# Nanobody mutations at a glutaredoxin surface

The site on this glutaredoxin from Alphaproteobacteria posed a problem of mixed chemistry: exposed aromatic side chains lay among charged groups and polar backbone. A nanobody had to cover the nonpolar surface without leaving the neighbouring polar groups stripped of water and unpaired. All structures described here, and every gain, loss or lack of change in binding, were computational estimates rather than measurements.

Target sequence: MTDIKTAIKDLITTNDVVVYMRGTPNAPRCGFSATVVEIMKRVGAPYTAVNADENHDHWEALAEINDWPTMPQIFVKGEFIGGCDILREMYQSGELEQLLHDKGVTHTHGGHDHGHGGGCCGGH

Starting nanobody (VHH): EVQLVESGGGLVQAGGSLRLFCAASGFTVSTNYVAWLRQAPGKRREWVALIGGDEPEFYAKSVKDRFTISRDNAKNTVSLQMNSLKPEDTAIYFCAKLNSLGRRRKISWGQGTQVTVSS

Folding the sequences together gives this model.
């Protein structure tokens, strides 16, 4: 039986982008997770989604590792880059596309499109 | 101006129950993420429970099914019902408001309330 920290490390290092989220990409359970899904769609980067609501052992371990218990949490090439607010800021500034490029992560869109109406929803 | 004041701690026998309260001012509990953390002597602070929007709450595995986080929007309080208490639950319990300010995560803390569970 692999301990949970080893399982998390394996997942985030063997997949280019891993997104821990509330719910699933087709049915996000919070506005923060929904915003991350939209951003990833706009940059055209494939990612592995983990439903934190169904993976409580991952969630608890991540809260300890990152000292932050909220979702979503995004990893690129094994590096924790932040949650919804940070990802949105990086997308709007072009830093997200630059990060993906610099790390050799496939993505199909350059630049950014601010056409959708909501930023991240706050705690509500 | 944000304040969190914990109460309800005390001494209780194993198997007993306590209910902790967190009185919040300077923000609204209904629209913010609020957490309970605890710190036992000689150990790191650990996350116990989290309540936020309409999504289900988070609980640490060690307390799941024994502890319940809830909020009372009219009183602007968050509470932690602790049942089936064990000596391992002995700790100072903190209420915290979780903030996000752009590129920085910020936590506003209460002063804590002691819970002691005797065997």
């Amino acid at each position: 039986m692999t301990d949970i920290k080893t399982a998390i490390k394996d997942l985030i290092t063997t997949n280019d982008v891993v997104v821990y989220m509330r719910g699933t990409p087709n049915a996000p359970r919070c506005g923060f997770s929904a915003t991350v899904v939209e951003i990833m769609k706009r940059v055209g980067a494939p990612y592995t989604a983990v439903n934190a609501d169904e993976n409580h052992d991952h969630w608890e371990a991540l809260a300890e590792i990152n000292d932050w218990p909220t979702m979503p949490q995004i990893f690129v090439k094994g590096e924790f880059i932040g949650g919804c607010d940070i990802l949105r800021e990086m997308y709007q500034s072009g830093e997200l596309e630059q990060l993906l490029h610099d790390k050799g992560v496939t993505h199909t869109h350059g630049g950014h499109d601010h056409g959708h109406g909501g930023g991240c929803c706050g705690g509500h | 101006e944000v304040q969190l004041v914990e109460s309800g701690g005390g001494l209780v026998q194993a198997g007993g129950s306590l209910r902790l309260f967190c009185a919040a001012s300077g923000f609204t509990v209904s629209t913010n993420y609020v957490a309970w953390l605890r710190q036992a002597p000689g150990k790191r602070r650990e996350w116990v429970a989290l309540i936020g929007g309409d999504e289900p709450e988070f609980y640490a595995k060690s307390v799941k099914d024994r502890f319940t986080i809830s909020r009372d929007n009219a009183k602007n309080t968050v509470s932690l019902q602790m049942n089936s208490l064990k000596p391992e639950d002995t700790a100072i319990y903190f209420c915290a408001k979780l903030n996000s300010l752009g590129r920085r995560r910020k936590i506003s803390w209460g002063q804590g309330t002691q819970v002691t569970v005797s065997s």

Numbering is sequential along each chain and follows no antibody scheme. Residues belong to the nanobody unless identified as the target's.

## Y59T+L101S

Y59T+L101S was predicted to bind better than the start and became the best design so far. Position 59 in CDR2 had no stable target contact before or after, while in CDR3 the detached L101 gave way to a serine that grazed target D85. Target R22 lost its contacts with E55 and P56 and formed a salt bridge with E57. These contacts did not clearly explain the gain.

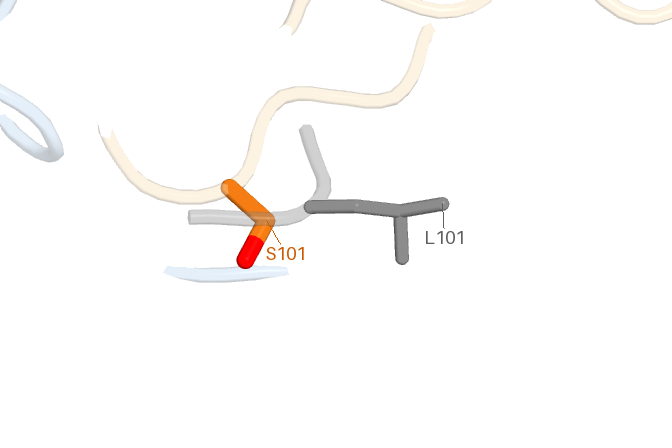
L101S, with the old side chain gray and the new one orange; target residues, blue in close-ups, were too distant to be drawn here. In every panel, a dashed line is a polar contact in that particular model; the text goes by what most predictions agree on, which may be fewer bonds.

## T59Y+N99D

With T59Y+N99D, the nanobody was predicted to bind better again, and both mutations were kept. The restored Y59 made no lasting contact, and D99 only brushed target W68, as N99 had. The benefit may have been indirect, since R44 gained a salt bridge with target E64 and the G102 backbone a hydrogen bond to target E89.

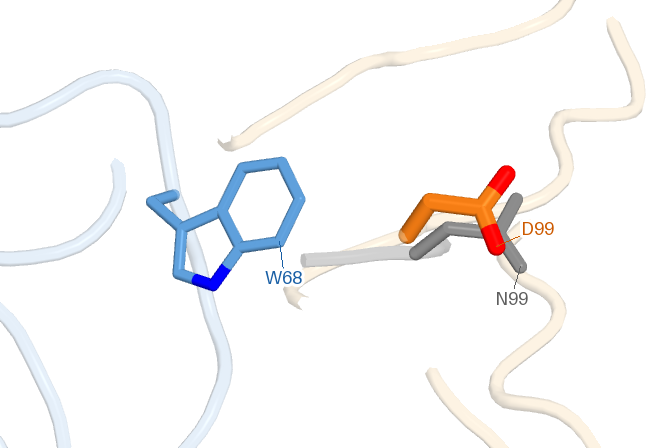
N99D beside target W68.

## L50N+F58Y

The L50N+F58Y design was predicted to bind far worse than the best design so far and was discarded. In CDR2, L50 had rested against target P69 and T70, and F58 against target W59 and E60. The mutant could not be placed reliably. Both mutations added polar groups, which are costly to bury without partners and may have disrupted this packing.

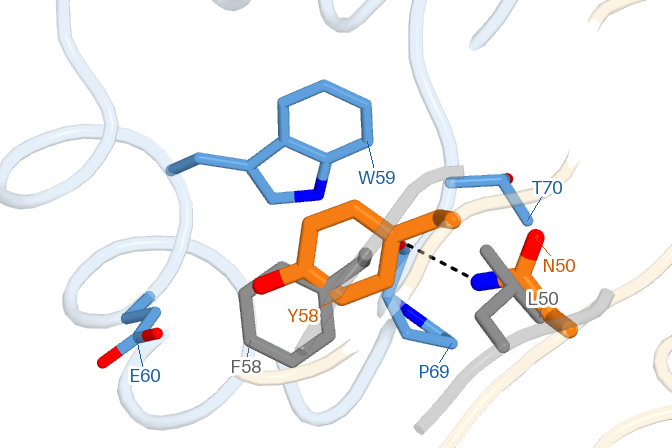
L50N+F58Y with target W59, E60, P69 and T70.

## Y33T+G53W

Y33T+G53W was predicted to bind worse and was not retained. The Y33 ring in CDR1 had lain against target F32 and T70, whereas the shorter threonine scarcely reached the latter. W53, like the glycine before it, found no stable contact, and E57 lost its salt bridge to target R22. The added ring apparently did not compensate for the one removed.

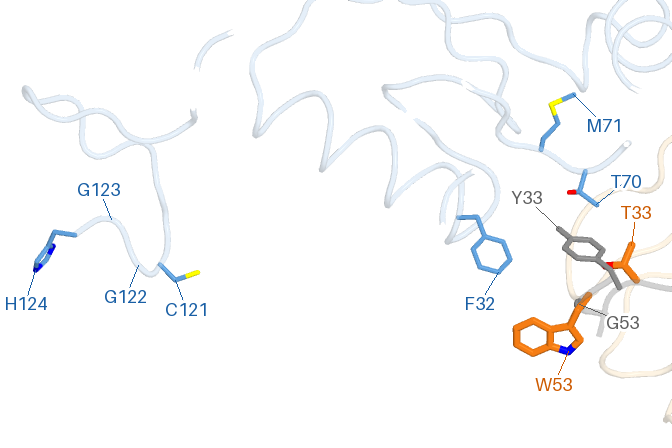
Y33T+G53W with target F32, T70, M71 and C121 to H124.

## R105M+I107F

Introducing R105M+I107F into CDR3 gave a design predicted to bind far worse, so neither mutation was kept. R105 had leaned on target W68 and F80, and I107 on the same tryptophan. No dependable model of the new complex emerged. Removing a cation near aromatic rings, or crowding them with phenylalanine, could have been responsible.

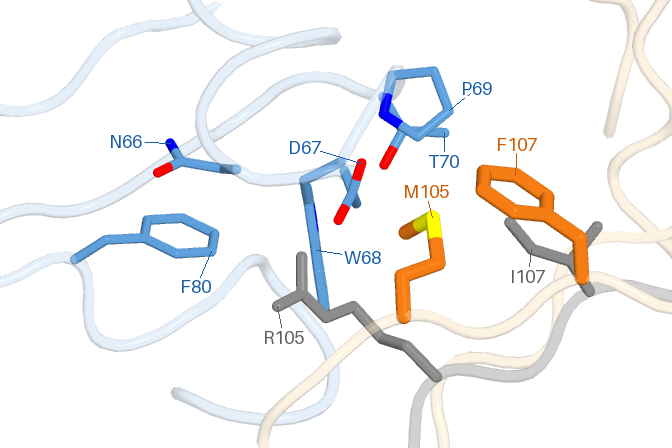
R105M+I107F with target N66 to T70 and F80.

## G52W+R103S

G52W+R103S was predicted to bind better and became the best design so far. W52 in CDR2 reached target F32, where glycine had offered no contact. R103 had made a backbone hydrogen bond to target E89 and a salt bridge with target E95, while S103 only skimmed target W68 and I86.

The nanobody shifted, bringing S100 against target F32 and letting the D99 backbone hydrogen-bond to target T70. These gains plausibly outweighed the approach of D99 to the like-charged target D85 and the loss of other contacts, including that of R105 with target W68.

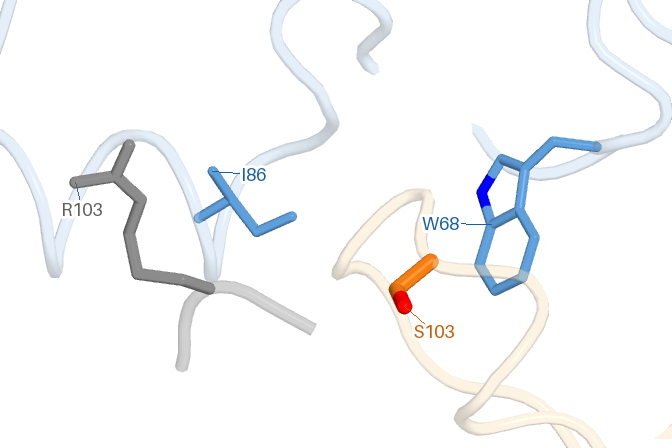
R103S near target W68 and I86, with the old binder overlaid on the new pose.

## E57D+L98I

The E57D+L98I design was predicted to bind far worse and was dropped. D57 kept the salt bridge to target R22 and the contact with target W59, but no longer lay against the arginine. L98 had spanned target W68, P69 and T70, of which I98 retained only the proline. Backbone hydrogen bonds from D99 to target T70 and from S100 to target C84 also disappeared, suggesting that branching nearer the backbone disturbed CDR3.

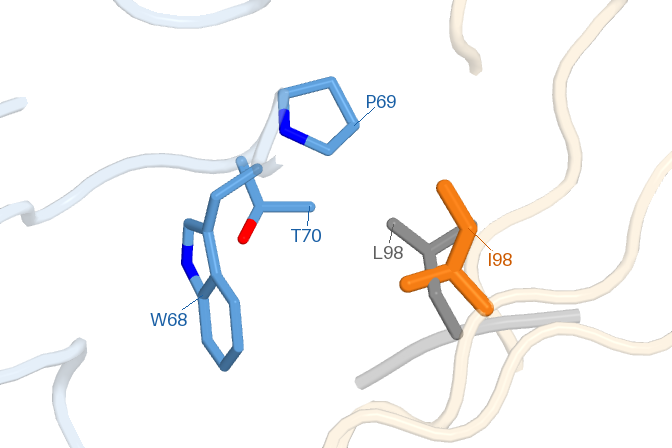
L98I with target W68, P69 and T70.

## L98Y+G102W

Carrying L98Y+G102W, the nanobody was predicted to bind far worse, leaving the best design so far unchanged. L98 had fitted against target W68, P69 and T70, and G102 had lightly touched target W68, F80, G82 and G83. The new arrangement was too uncertain to interpret, although the large rings may have lacked room.

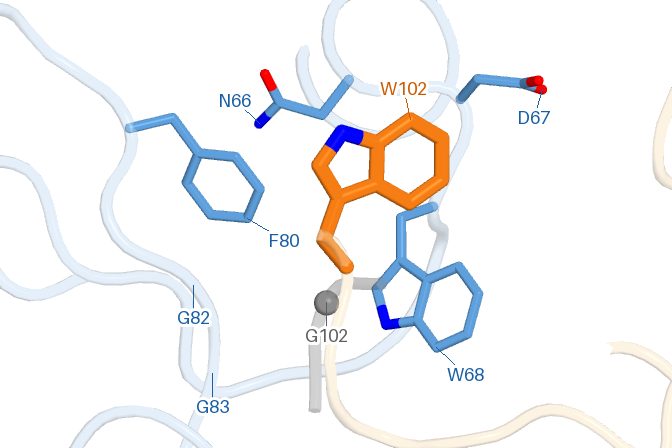
G102W with target N66, D67, W68, F80, G82 and G83.

## W52M+S101W

W52M+S101W was predicted to bind worse and was set aside. Methionine did not maintain the contact of W52 with target F32. S101 had formed a main-chain hydrogen bond with target G83 and nestled against target I86, but in the shifted complex W101 merely grazed target D85. A small residue probably allowed the backbones to approach more closely.

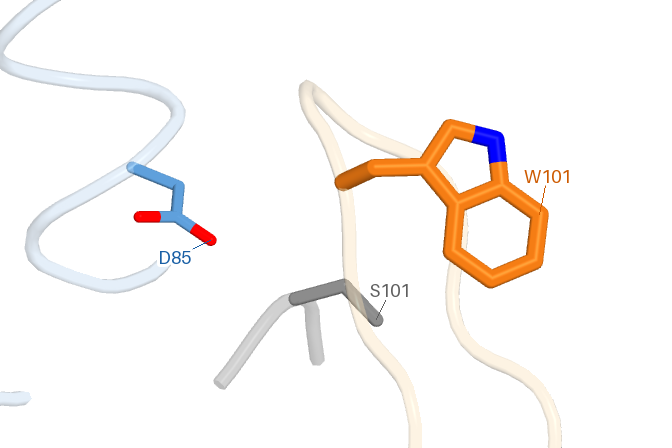
S101W near target D85, with the old binder overlaid on the new pose.

## Y33Q+S101I

Y33Q+S101I, predicted to bind far worse, was also rejected. Glutamine made only glancing contact with target F32 and T70, which the tyrosine had covered. I101 lost the serine's contacts with target G83 and I86. The nanobody moved, and E57 no longer lay against target R22 and W59. Losing a flat ring and adding a branched side chain may both have loosened the fit.

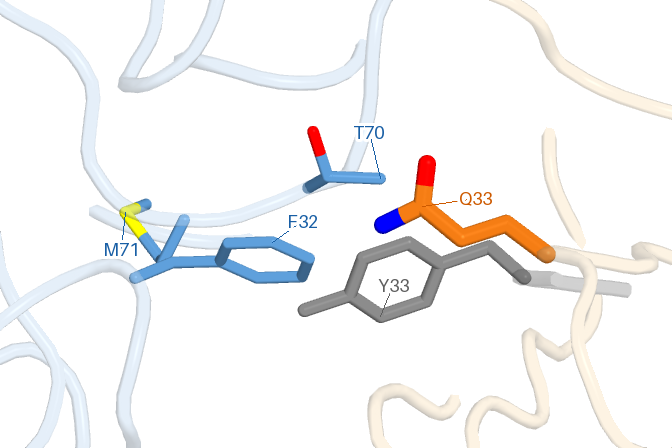
Y33Q with target F32, T70 and M71.

## Y33F+K106S

The design with Y33F+K106S was predicted to bind better, and both mutations were carried forward. F33 preserved the packing against target F32 and T70, suggesting that the tyrosine hydroxyl was dispensable. K106 had made no persistent contact, whereas S106 lightly touched target W68. S100 gained a hydrogen bond to the backbone of target C84. Either mutation could have supplied the benefit.

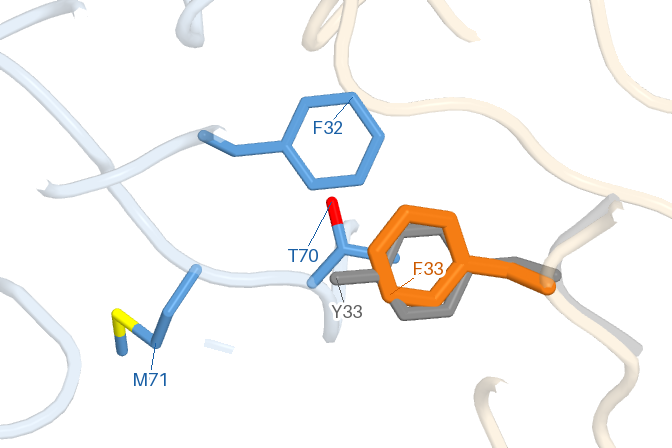
Y33F with target F32, T70 and M71.

## R104L+I107H

Compared with the new best design so far, R104L+I107H was predicted to bind far worse and was discarded. R104 had hydrogen-bonded to the backbone of target N66 and lain along target D67, while I107 had contacted target W68. The mutant's position could not be established. Leucine cannot donate a side-chain hydrogen bond, and the more polar histidine may have suited the tryptophan poorly.

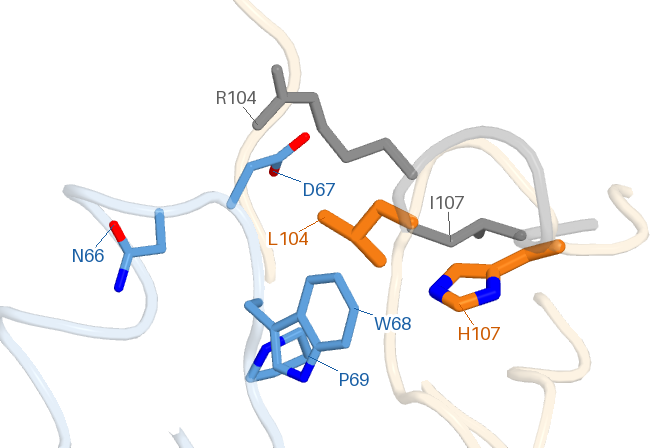
R104L+I107H with target N66, D67, W68 and P69.

## E57L+I107L

E57L+I107L was predicted to bind worse and was not adopted. L57 still met target W59 but gave up the glutamate's packing and salt bridge with target R22. L107 contacted target W68, as isoleucine had. The missing charge pair was the likelier cause, and new contacts of W47 with target W68 and F58 with target A63 apparently did not offset it.

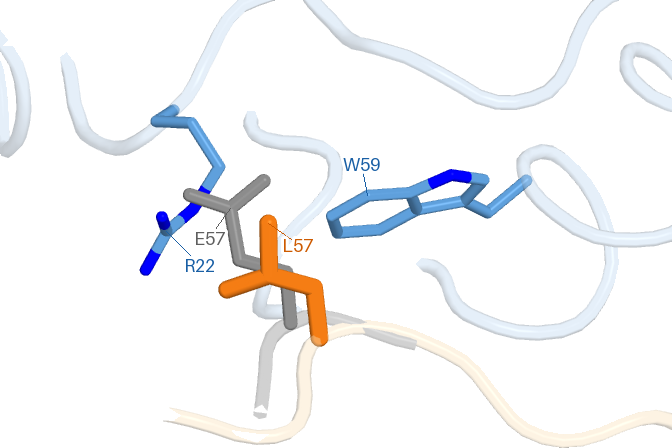
E57L with target R22 and W59.

## E57N+G102Y

With E57N+G102Y, the design was predicted to bind far worse, and neither mutation was retained. The short, neutral asparagine lost the salt bridge and hardly reached target R22 and W59. Y102 left the glycine's place near target W68 and F80 and only brushed target D85. L98 and D99 both lost contact with target T70, consistent with the bulky tyrosine displacing CDR3.

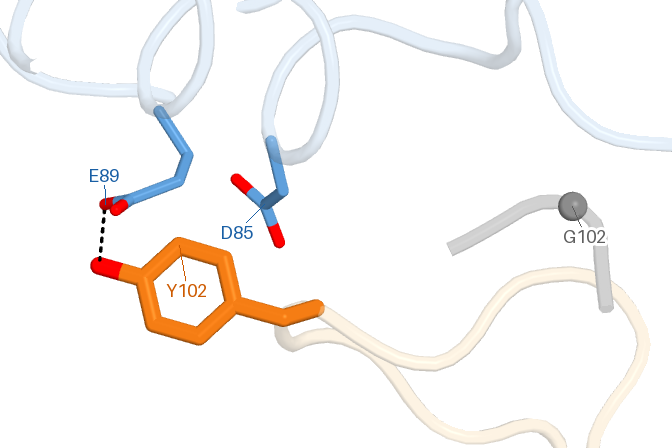
G102Y near target D85 and E89, with the old binder overlaid on the new pose.

## F58R+L98I

F58R+L98I was predicted to bind far worse and went no further. F58 had covered target W59 and E60, and L98 target W68, P69 and T70, but the mutant yielded no trustworthy contacts for comparison. Although arginine could in principle pair with target E60, it may have replaced the ring poorly. L98I, also present in an earlier rejected design, was equally suspect.

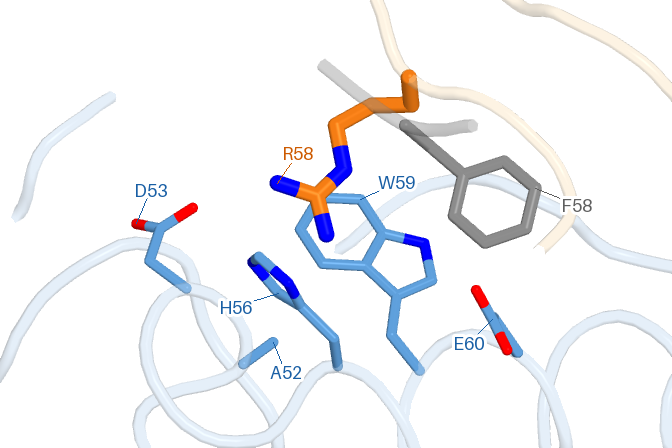
F58R with target A52, D53, H56, W59 and E60.

## D99V+G102M

The D99V+G102M design was predicted to bind far worse and was dropped. Valine removed the negative charge near target D85, but lost the backbone hydrogen bond to target T70 and only skimmed target W68. M102 engaged target W68 and F80 more fully than glycine had, yet L98 lost its packing against target T70 and S100 against target F32. Filling that space may have pushed the neighbouring loop residues away.

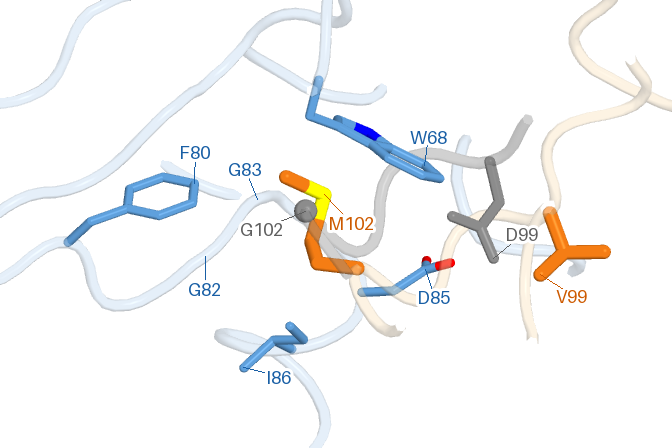
D99V+G102M with target W68, F80, G82, G83, D85 and I86.

## S100I+G102A

S100I+G102A was predicted to bind far worse and was not kept. I100 contacted target F32 and W68 but lacked the serine's hydrogen bonds to the backbone of target C84 and D85. As the nanobody shifted, A102 settled against target D85, I86 and E89, away from the glycine's former neighbours, and L98 and D99 lost contact with target T70. New nonpolar contact seemed a poor exchange for the hydrogen bonds.

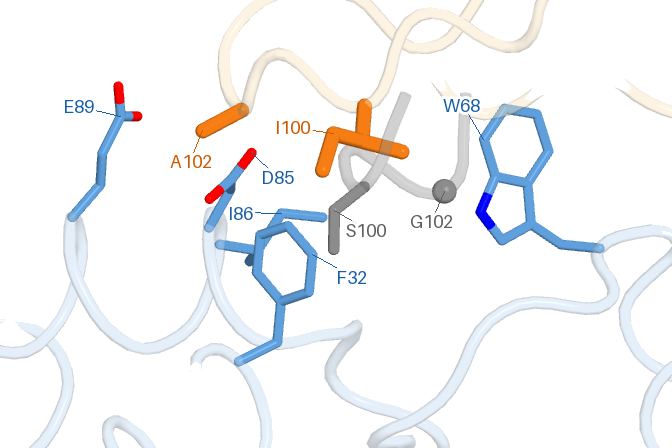
S100I+G102A with target F32, W68, D85, I86 and E89, the old binder overlaid on the new pose.

## The resulting design

The best design overall was the one obtained with Y33F+K106S. It differed from the start by Y33F+G52W+N99D+L101S+R103S+K106S, was predicted to bind far better than the start, and had a confidently modelled interface.

Final sequence: EVQLVESGGGLVQAGGSLRLFCAASGFTVSTNFVAWLRQAPGKRREWVALIWGDEPEFYAKSVKDRFTISRDNAKNTVSLQMNSLKPEDTAIYFCAKLDSSGSRRSISWGQGTQVTVSS

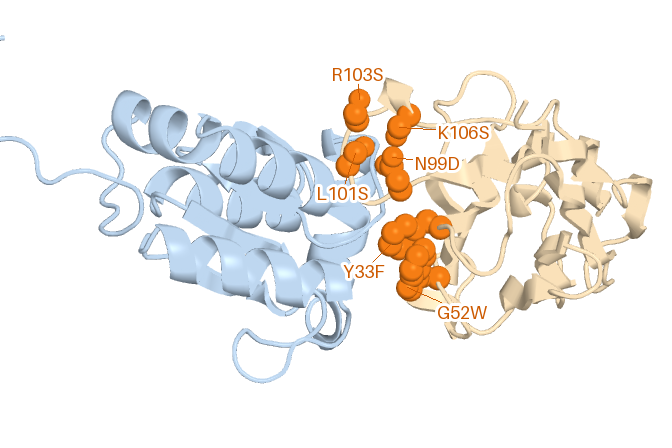
The final complex, with the target pale blue, the binder pale orange and side chains that differ from the start as orange spheres.

## What this target wanted from a binder

Because mutations came in pairs, preferences at single positions remained inferences. The predictions favored aromatic rings at positions 33 and 52 against target F32. They also favored nonpolar cover of target W68, P69 and T70, shared among W47, L50, L98 and I107. Nearby, F58 lay against target W59, and glutamate at position 57 offered both the charge and the reach to engage target R22.

In CDR3, the predictions favored small residues at positions 100 to 102, with S100 and S101 hydrogen-bonding to the target backbone from G83 to D85. Hydrogen bonds from the D99 backbone to target T70 and from R104 to target N66 flanked that segment.

The predictions argued against enlarging S100, S101 or G102, replacing L98 with isoleucine or tyrosine, shortening or neutralizing E57, and putting polar side chains at the nonpolar contacts. Added hydrophobic bulk appeared useful only where it reached the target while leaving CDR3 close enough to form its backbone hydrogen bonds.